Designing a nanobody against an mRNA interferase

Target, an mRNA interferase from the Patescibacteria group: MKQGEIWLVDFPEGEGHEFYKERPALIIESDKQIVKSSIVTIMPITSNINNQVEYDLFLIRNNYNNLNRDSVLKCYDITGFDKTRFLKKIGKVKVDILEEVKDYLRLHFDL

Starting nanobody, numbered sequentially along its chain: QVQLVETGGGLVQAGGSLRLSCAASGSISSIYLMGWFRQAPGKEREFVATIFTSSPITYYADSVKGRFTISRDNGKNMVYLQMHSLKPEDTAIYYCAASELEAPRRVRLYKYWGQGTQVTVSS

Predicted starting complex, target first:
Amino acid sequence: MKQGEIWLVDFPEGEGHEFYKERPALIIESDKQIVKSSIVTIMPITSNINNQVEYDLFLIRNNYNNLNRDSVLKCYDITGFDKTRFLKKIGKVKVDILEEVKDYLRLHFDL
Amino acid sequence: QVQLVETGGGLVQAGGSLRLSCAASGSISSIYLMGWFRQAPGKEREFVATIFTSSPITYYADSVKGRFTISRDNGKNMVYLQMHSLKPEDTAIYYCAASELEAPRRVRLYKYWGQGTQVTVSS
């Protein structure tokens, strides 16, 4: 597990849309913290592009991310899950996307 | 190689509207993003708005949200910036830009640039 990787993650059952418990997510946790912790911080990825809001990042499917379709990275939905919920590595984002995510985090947390 | 040509700039009173157009030509199949940046006198070039060539997904700077709308003409290689409720602080040279990368807001990642069109908003 490394920062910038996309994993299939077993999300807890939520209200509303129940037919996707397993969803892609971007690992935003630092590599240093990943090795030290049982919890890994992520941003969810959804193919529902009609729900894109400001700062969500559009992801065009490609050979790096291996997404099944064009998707949206939900940058506001920052969440931590136990490593046992991480099912398999799907792919990774390119450095330009990861840098954009980091710029958003700096802005969002006033860093 | 991509060429970008802006049109539609001009002088307008505060509260007024303008529509900027950008025509793209050349090797445009590799372009993921087309958008607008602006540069006021003595300031750095800043992000305004951008749109993906493959979807209707758009991004806006906070300072223009709700006032500016970016759009594109299907199959015409045209991108538009509709500006409403213009303020004197919107006065700048507006540049059309295009990127072969997917990160929408970073000036440095836009490889292709037009020559710019002046927008002047008087009080």

The structures and binding effects described here all come from computation, not from measurement.

Variant 1. Problem: The binder's Arg105, in CDR3, packs against the target's Tyr55. What does R105V do? Solution: It underperforms the starting design in silico, and no reliable binding pose emerges. Valine is short, branched and uncharged, so it may lack the reach or the polar tip that arginine offers.

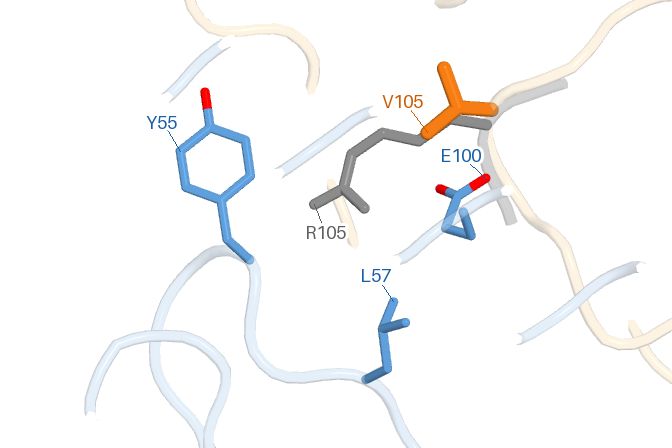
R105V overlaid on the starting pose near target Tyr55, Leu57 and Glu100, with the old side chain gray, the new one orange and target residues blue. Throughout, dashed lines are the polar contacts of just the one model drawn; the text counts only contacts that most of the models share.

Variant 2. Problem: Glu102 in CDR3 rests on the target's Ile60, and its backbone hydrogen-bonds to the target's Asp96. How does E102Y fare? Solution: The calculation disfavors it and cannot place the nanobody with confidence. A bulky ring may fit poorly where a flexible acidic side chain sat.

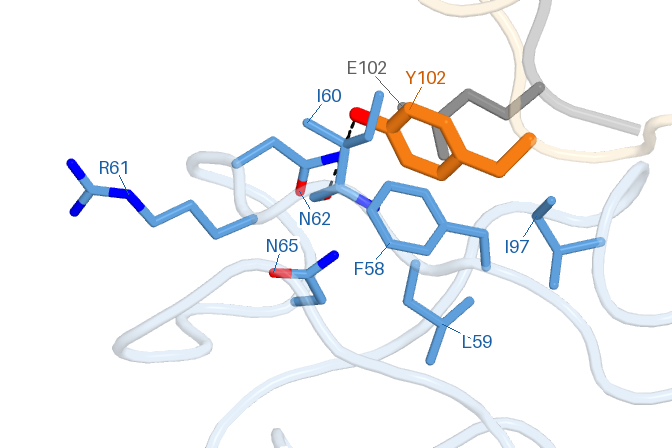
E102Y beside target residues including Phe58, Ile60, Asn62 and Ile97.

Variant 3. Problem: Phe52 in CDR2 lies against the target's Phe58 and Ile60. What follows from F52P? Solution: The mutation is expected to hurt, and the modelled pose becomes uncertain. Removing the aromatic ring probably leaves these two hydrophobic target residues less well covered, and proline may also constrain the loop.

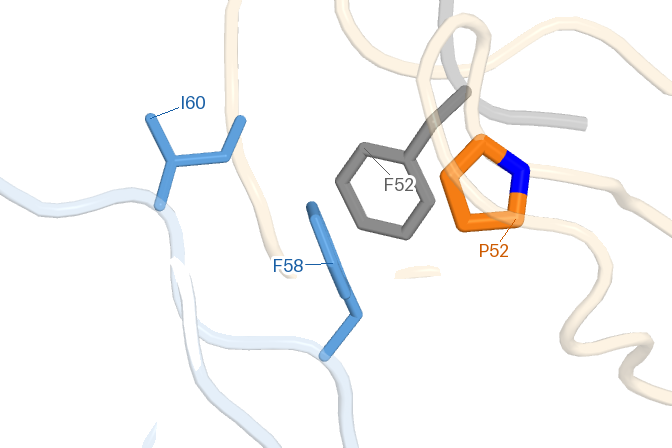
F52P with target Phe58 and Ile60.

Variant 4. Problem: Ser54 in CDR2 only grazes the target's Phe58 and Ile60. What is the effect of S54F? Solution: This variant comes out behind in the prediction, with no dependable pose. Although the nearby target surface is hydrophobic, a large ring here may crowd its neighbors or disturb the loop's shape.

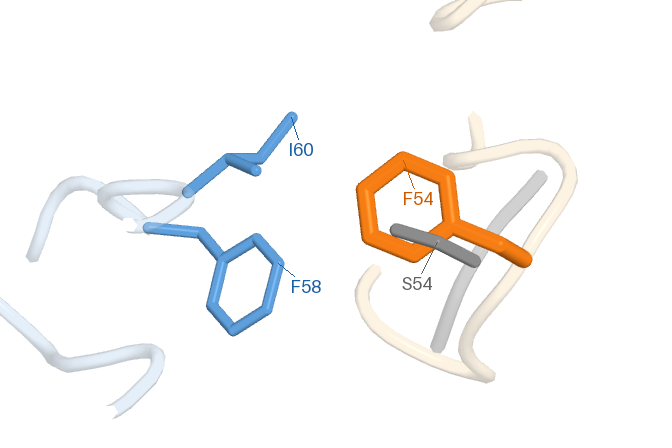
S54F near target Phe58 and Ile60.

Variant 5. Problem: With the binder's Arg105 packed on the target's Tyr55, how does R105M compare? Solution: It is expected to reduce affinity, and the docking arrangement is left unresolved. Methionine keeps much of arginine's length, which suggests that a long nonpolar chain alone is not enough.

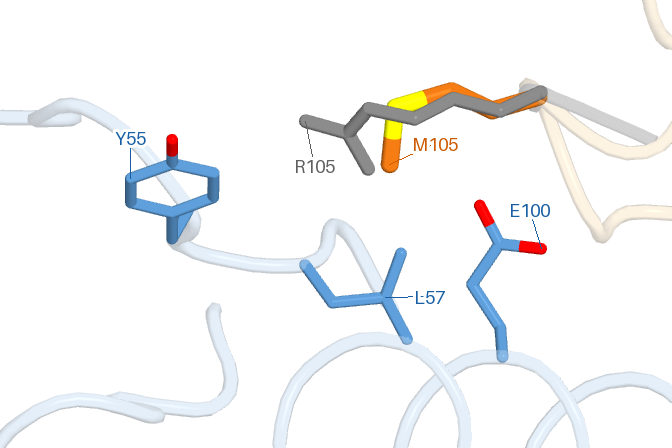
R105M among target Tyr55, Leu57 and Glu100.

Variant 6. Problem: R105K puts another basic residue in place of the arginine that touches the target's Tyr55. What happens? Solution: The variant underperforms in silico and also lacks a trustworthy pose. Lysine preserves the positive charge, so the three substitutions together point to arginine's flat guanidinium group, which can both lie against a ring and donate several hydrogen bonds.

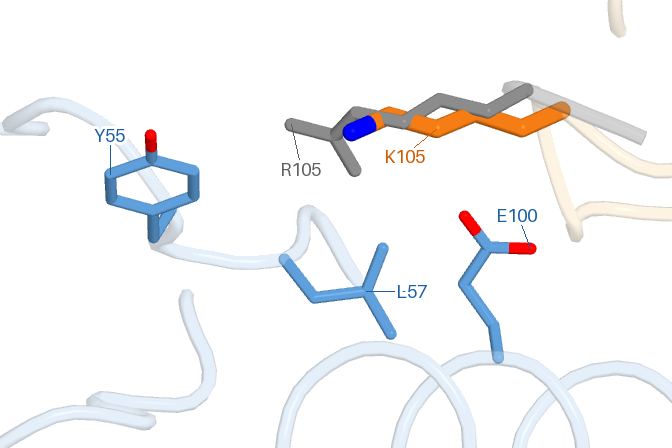
R105K among target Tyr55, Leu57 and Glu100.

Variant 7. Problem: Tyr59 in CDR2 hydrogen-bonds to the backbone of the target's Asp56 and Phe58, and packs on its Asp56 and Leu57. Where does Y59S lead? Solution: It is disfavored by the calculation, which settles on no clear pose. Serine retains a hydroxyl, but is probably too short to reach the target backbone or replace the ring's packing.

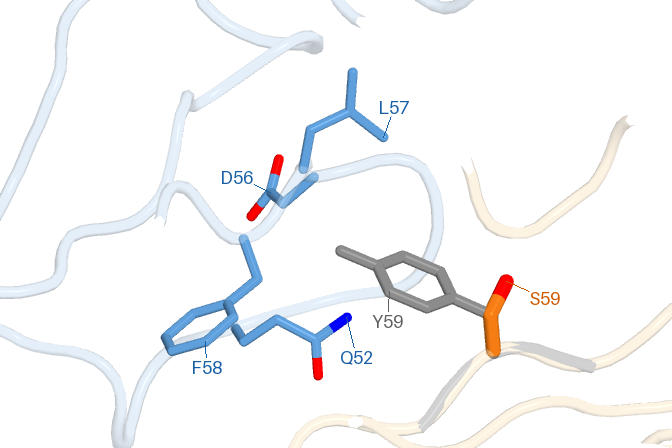
Y59S overlaid on the starting pose beside target Gln52, Asp56, Leu57 and Phe58.

Variant 8. Problem: Leu101 in CDR3 makes only glancing contact with the target's Asp96. How does L101K fare? Solution: It outperforms the starting design in silico and becomes the running best. Lys101 also scarcely reaches Asp96. The binder's Arg105 trades target Tyr55 for packing and a hydrogen bond with target Tyr104, and the binder's Glu102 loses its backbone bond to Asp96. These contacts do not clearly explain the gain, though lysine may suit the acidic surroundings better than leucine.

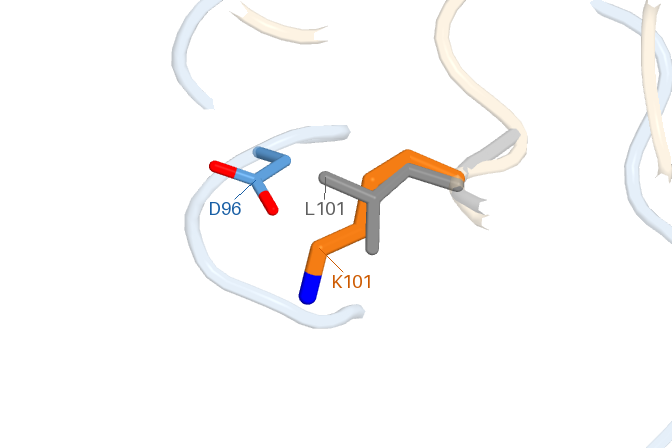
L101K next to target Asp96.

Variant 9. Problem: Ser55 in CDR2 touches the target's Phe58. What does S55F do to the running best? Solution: It comes out far ahead in the prediction and is carried forward alongside L101K. The new ring packs on the target's Phe58, Ile60 and Asp70, probably burying hydrophobic surface that serine left open. The binder's Arg105 returns from target Tyr104 to Tyr55 and hydrogen-bonds to the backbone of target Glu54. The backbone of the binder's Arg106 gains a bond to target Glu100, while the binder's Ile57 loses touch with target Gln52.

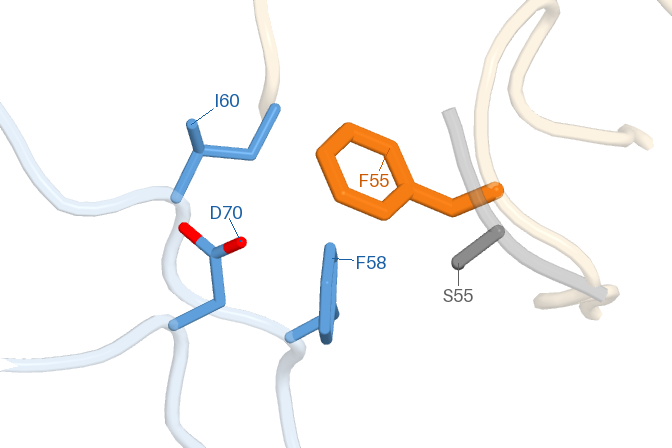
S55F with target Phe58, Ile60 and Asp70.

Variant 10. Problem: In the running best, the binder's Lys101 now forms a salt bridge with the target's Asp96. What comes of K101Y? Solution: The prediction is essentially unchanged, and lysine stays. Tyrosine packs on Asp96, the backbones of the binder's Glu102 and Ala103 bond to that same residue, and the binder's Arg105 gains a salt bridge to target Glu100. Meanwhile, the binder's Arg106 loses its bond to Glu100 and its Leu109 leaves Asp96. The exchanges seem to balance, so a positive charge at position 101 appears dispensable.

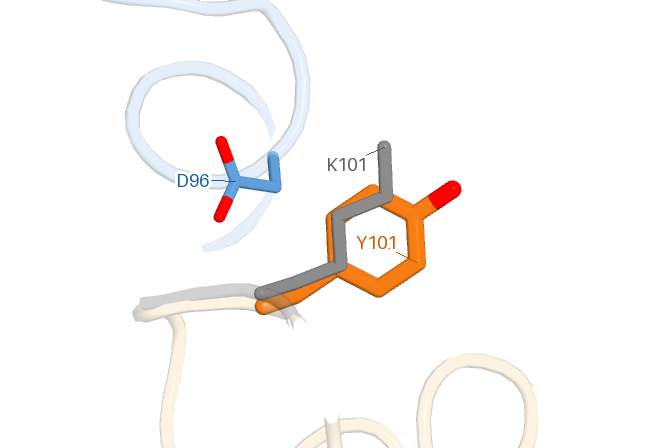
K101Y next to target Asp96.

Variant 11. Problem: The binder's Glu102 packs on the target's Ile60. How does E102Q, which keeps the shape and removes the charge, compare? Solution: It is expected to hurt. Glutamine still packs on Ile60, but the backbone bond from the binder's Arg106 to target Glu100 disappears. Since tyrosine also fell behind here, the carboxylate itself may matter, although these contacts do not show how.

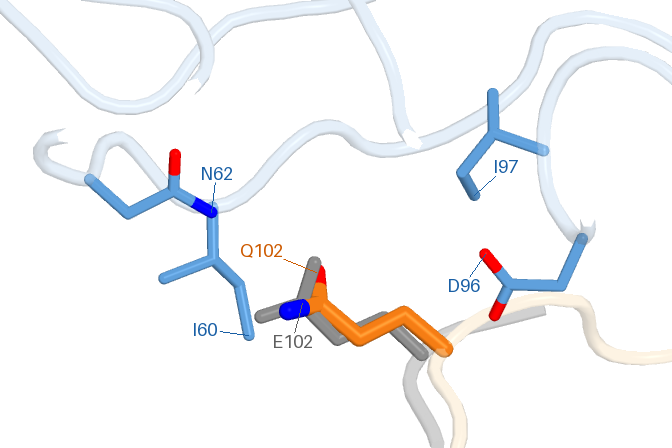
E102Q among target Ile60, Asn62, Asp96 and Ile97.

Variant 12. Problem: Tyr32 in CDR1 leans on the target's Ile60. What is the effect of Y32R? Solution: The calculation disfavors it relative to the running best. Arginine finds no lasting contact with the target, and the binder loses the hydrogen bonds from Arg105 to target Glu54 and from Arg106 to target Glu100. A flexible, charged side chain is probably a poorer partner for isoleucine than an aromatic ring.

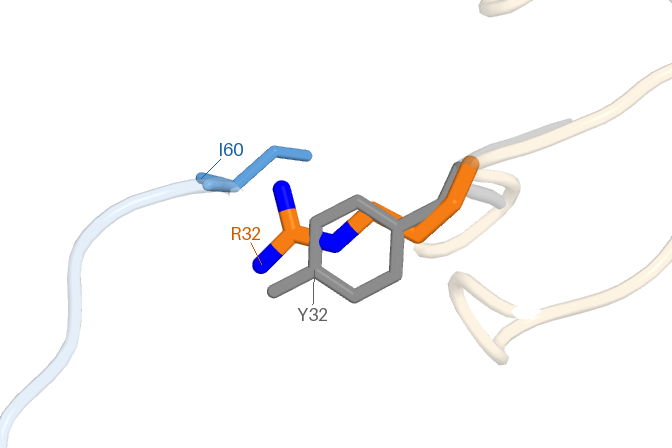
Y32R near target Ile60.

Variant 13. Problem: The binder's Phe52 covers the target's Phe58 and Ile60. What happens with F52N? Solution: The variant underperforms by a wide margin in silico, and its placement on the target is unreliable. Asparagine and proline differ greatly in chemistry, yet both fall behind, so the likely common cause is the loss of a large hydrophobic ring.

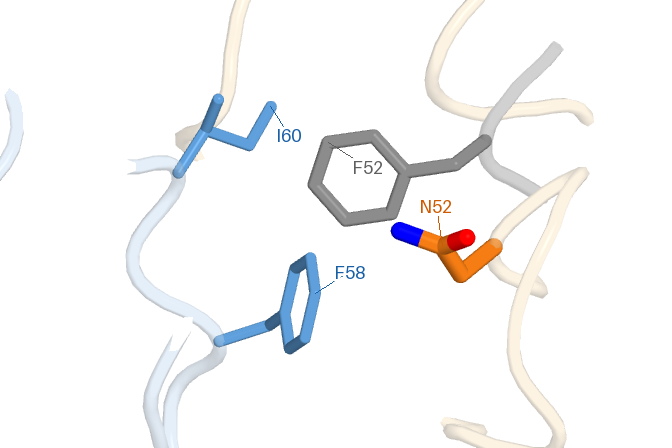
F52N with target Phe58 and Ile60.

Variant 14. Problem: E102F places a nonpolar ring where the binder's glutamate meets the target's Ile60. How does it fare? Solution: It is expected to reduce affinity sharply, and no convincing pose is found. Tyrosine, glutamine and phenylalanine all lack the carboxylate, which supports a preference for glutamate. The two rings may add crowding as well.

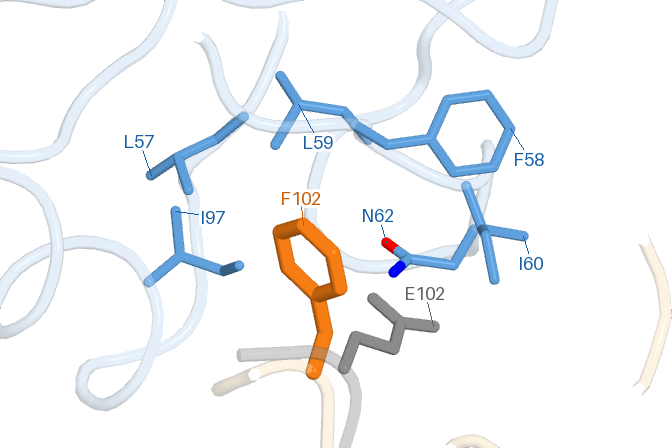
E102F overlaid on the running best's pose near target residues including Leu57, Phe58, Ile60 and Ile97.

Variant 15. Problem: Leu109 in CDR3 packs on the target's Asp96. What does L109F bring? Solution: It is favored by the calculation and joins the running best. Phenylalanine spans the target's Asp96 and Glu99. The binder's Lys101 packs on Asp96, and the backbones of its Glu102 and Ala103 hydrogen-bond to that residue. Two bonds are lost, from the binder's Tyr59 to the backbone of target Asp56 and from the binder's Arg106 to target Glu100. The broader side chain plausibly seats CDR3 more snugly against the target's helix.

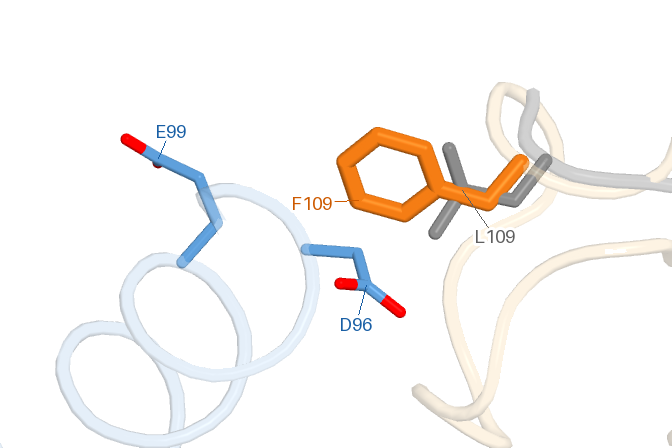
L109F with target Asp96 and Glu99.

Variant 16. Problem: The binder's Arg105 now hydrogen-bonds to the backbone of target Glu54, packs on target Tyr55, and engages target Glu100 through packing, a salt bridge and a backbone hydrogen bond. What does R105V do in this setting? Solution: It comes out far behind in the prediction. Valine keeps only the packing and backbone bond with Glu100. The binder's Tyr59 regains its bond to target Asp56 and its Lys65 packs on target Glu54, but these apparently cannot replace arginine's combination of reach, charge and hydrogen bonding.

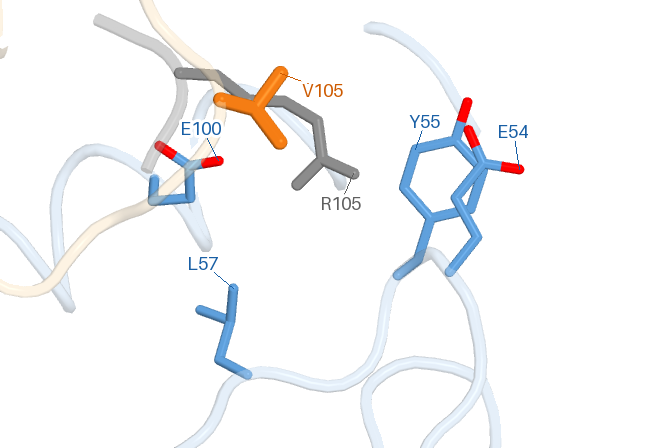
R105V among target Glu54, Tyr55, Leu57 and Glu100.

The overall best is variant 15, which carries S55F, L101K and L109F. It far outperforms the starting design in silico, and its interface is predicted with confidence.

Final sequence: QVQLVETGGGLVQAGGSLRLSCAASGSISSIYLMGWFRQAPGKEREFVATIFTSFPITYYADSVKGRFTISRDNGKNMVYLQMHSLKPEDTAIYYCAASEKEAPRRVRFYKYWGQGTQVTVSS

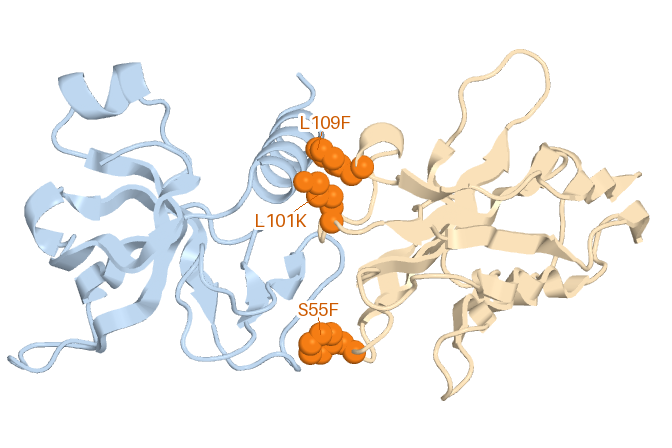
The final complex, with the target pale blue, the binder pale orange and the side chains that differ from the start shown as orange spheres.

What does this target want from a binder? The predictions favor aromatic side chains over its Phe58 and Ile60, supplied by the binder's Tyr32, Phe52 and Phe55, with the ring at position 55 giving the largest gain. They also favor Tyr59 in the binder, long enough to hydrogen-bond to the target backbone at Phe58.

Along the target's acidic helix, from Asp96 to Glu100, the predictions favor a closely seated CDR3. The binder needs arginine at 105 to link target Glu54, Tyr55 and Glu100, and glutamate at 102, which in the final model hydrogen-bonds to the backbone of target Ile60. Phenylalanine is preferred to leucine at binder position 109, while lysine and tyrosine serve about equally at 101.

The calculations argue against removing the binder's rings at 32, 52 or 59, and against replacing Arg105 or Glu102, even with their close relatives lysine and glutamine. They also discourage adding a ring wherever a hydrophobic target residue happens to be near: phenylalanine is expected to help at binder positions 55 and 109, but to hurt at 54 and 102.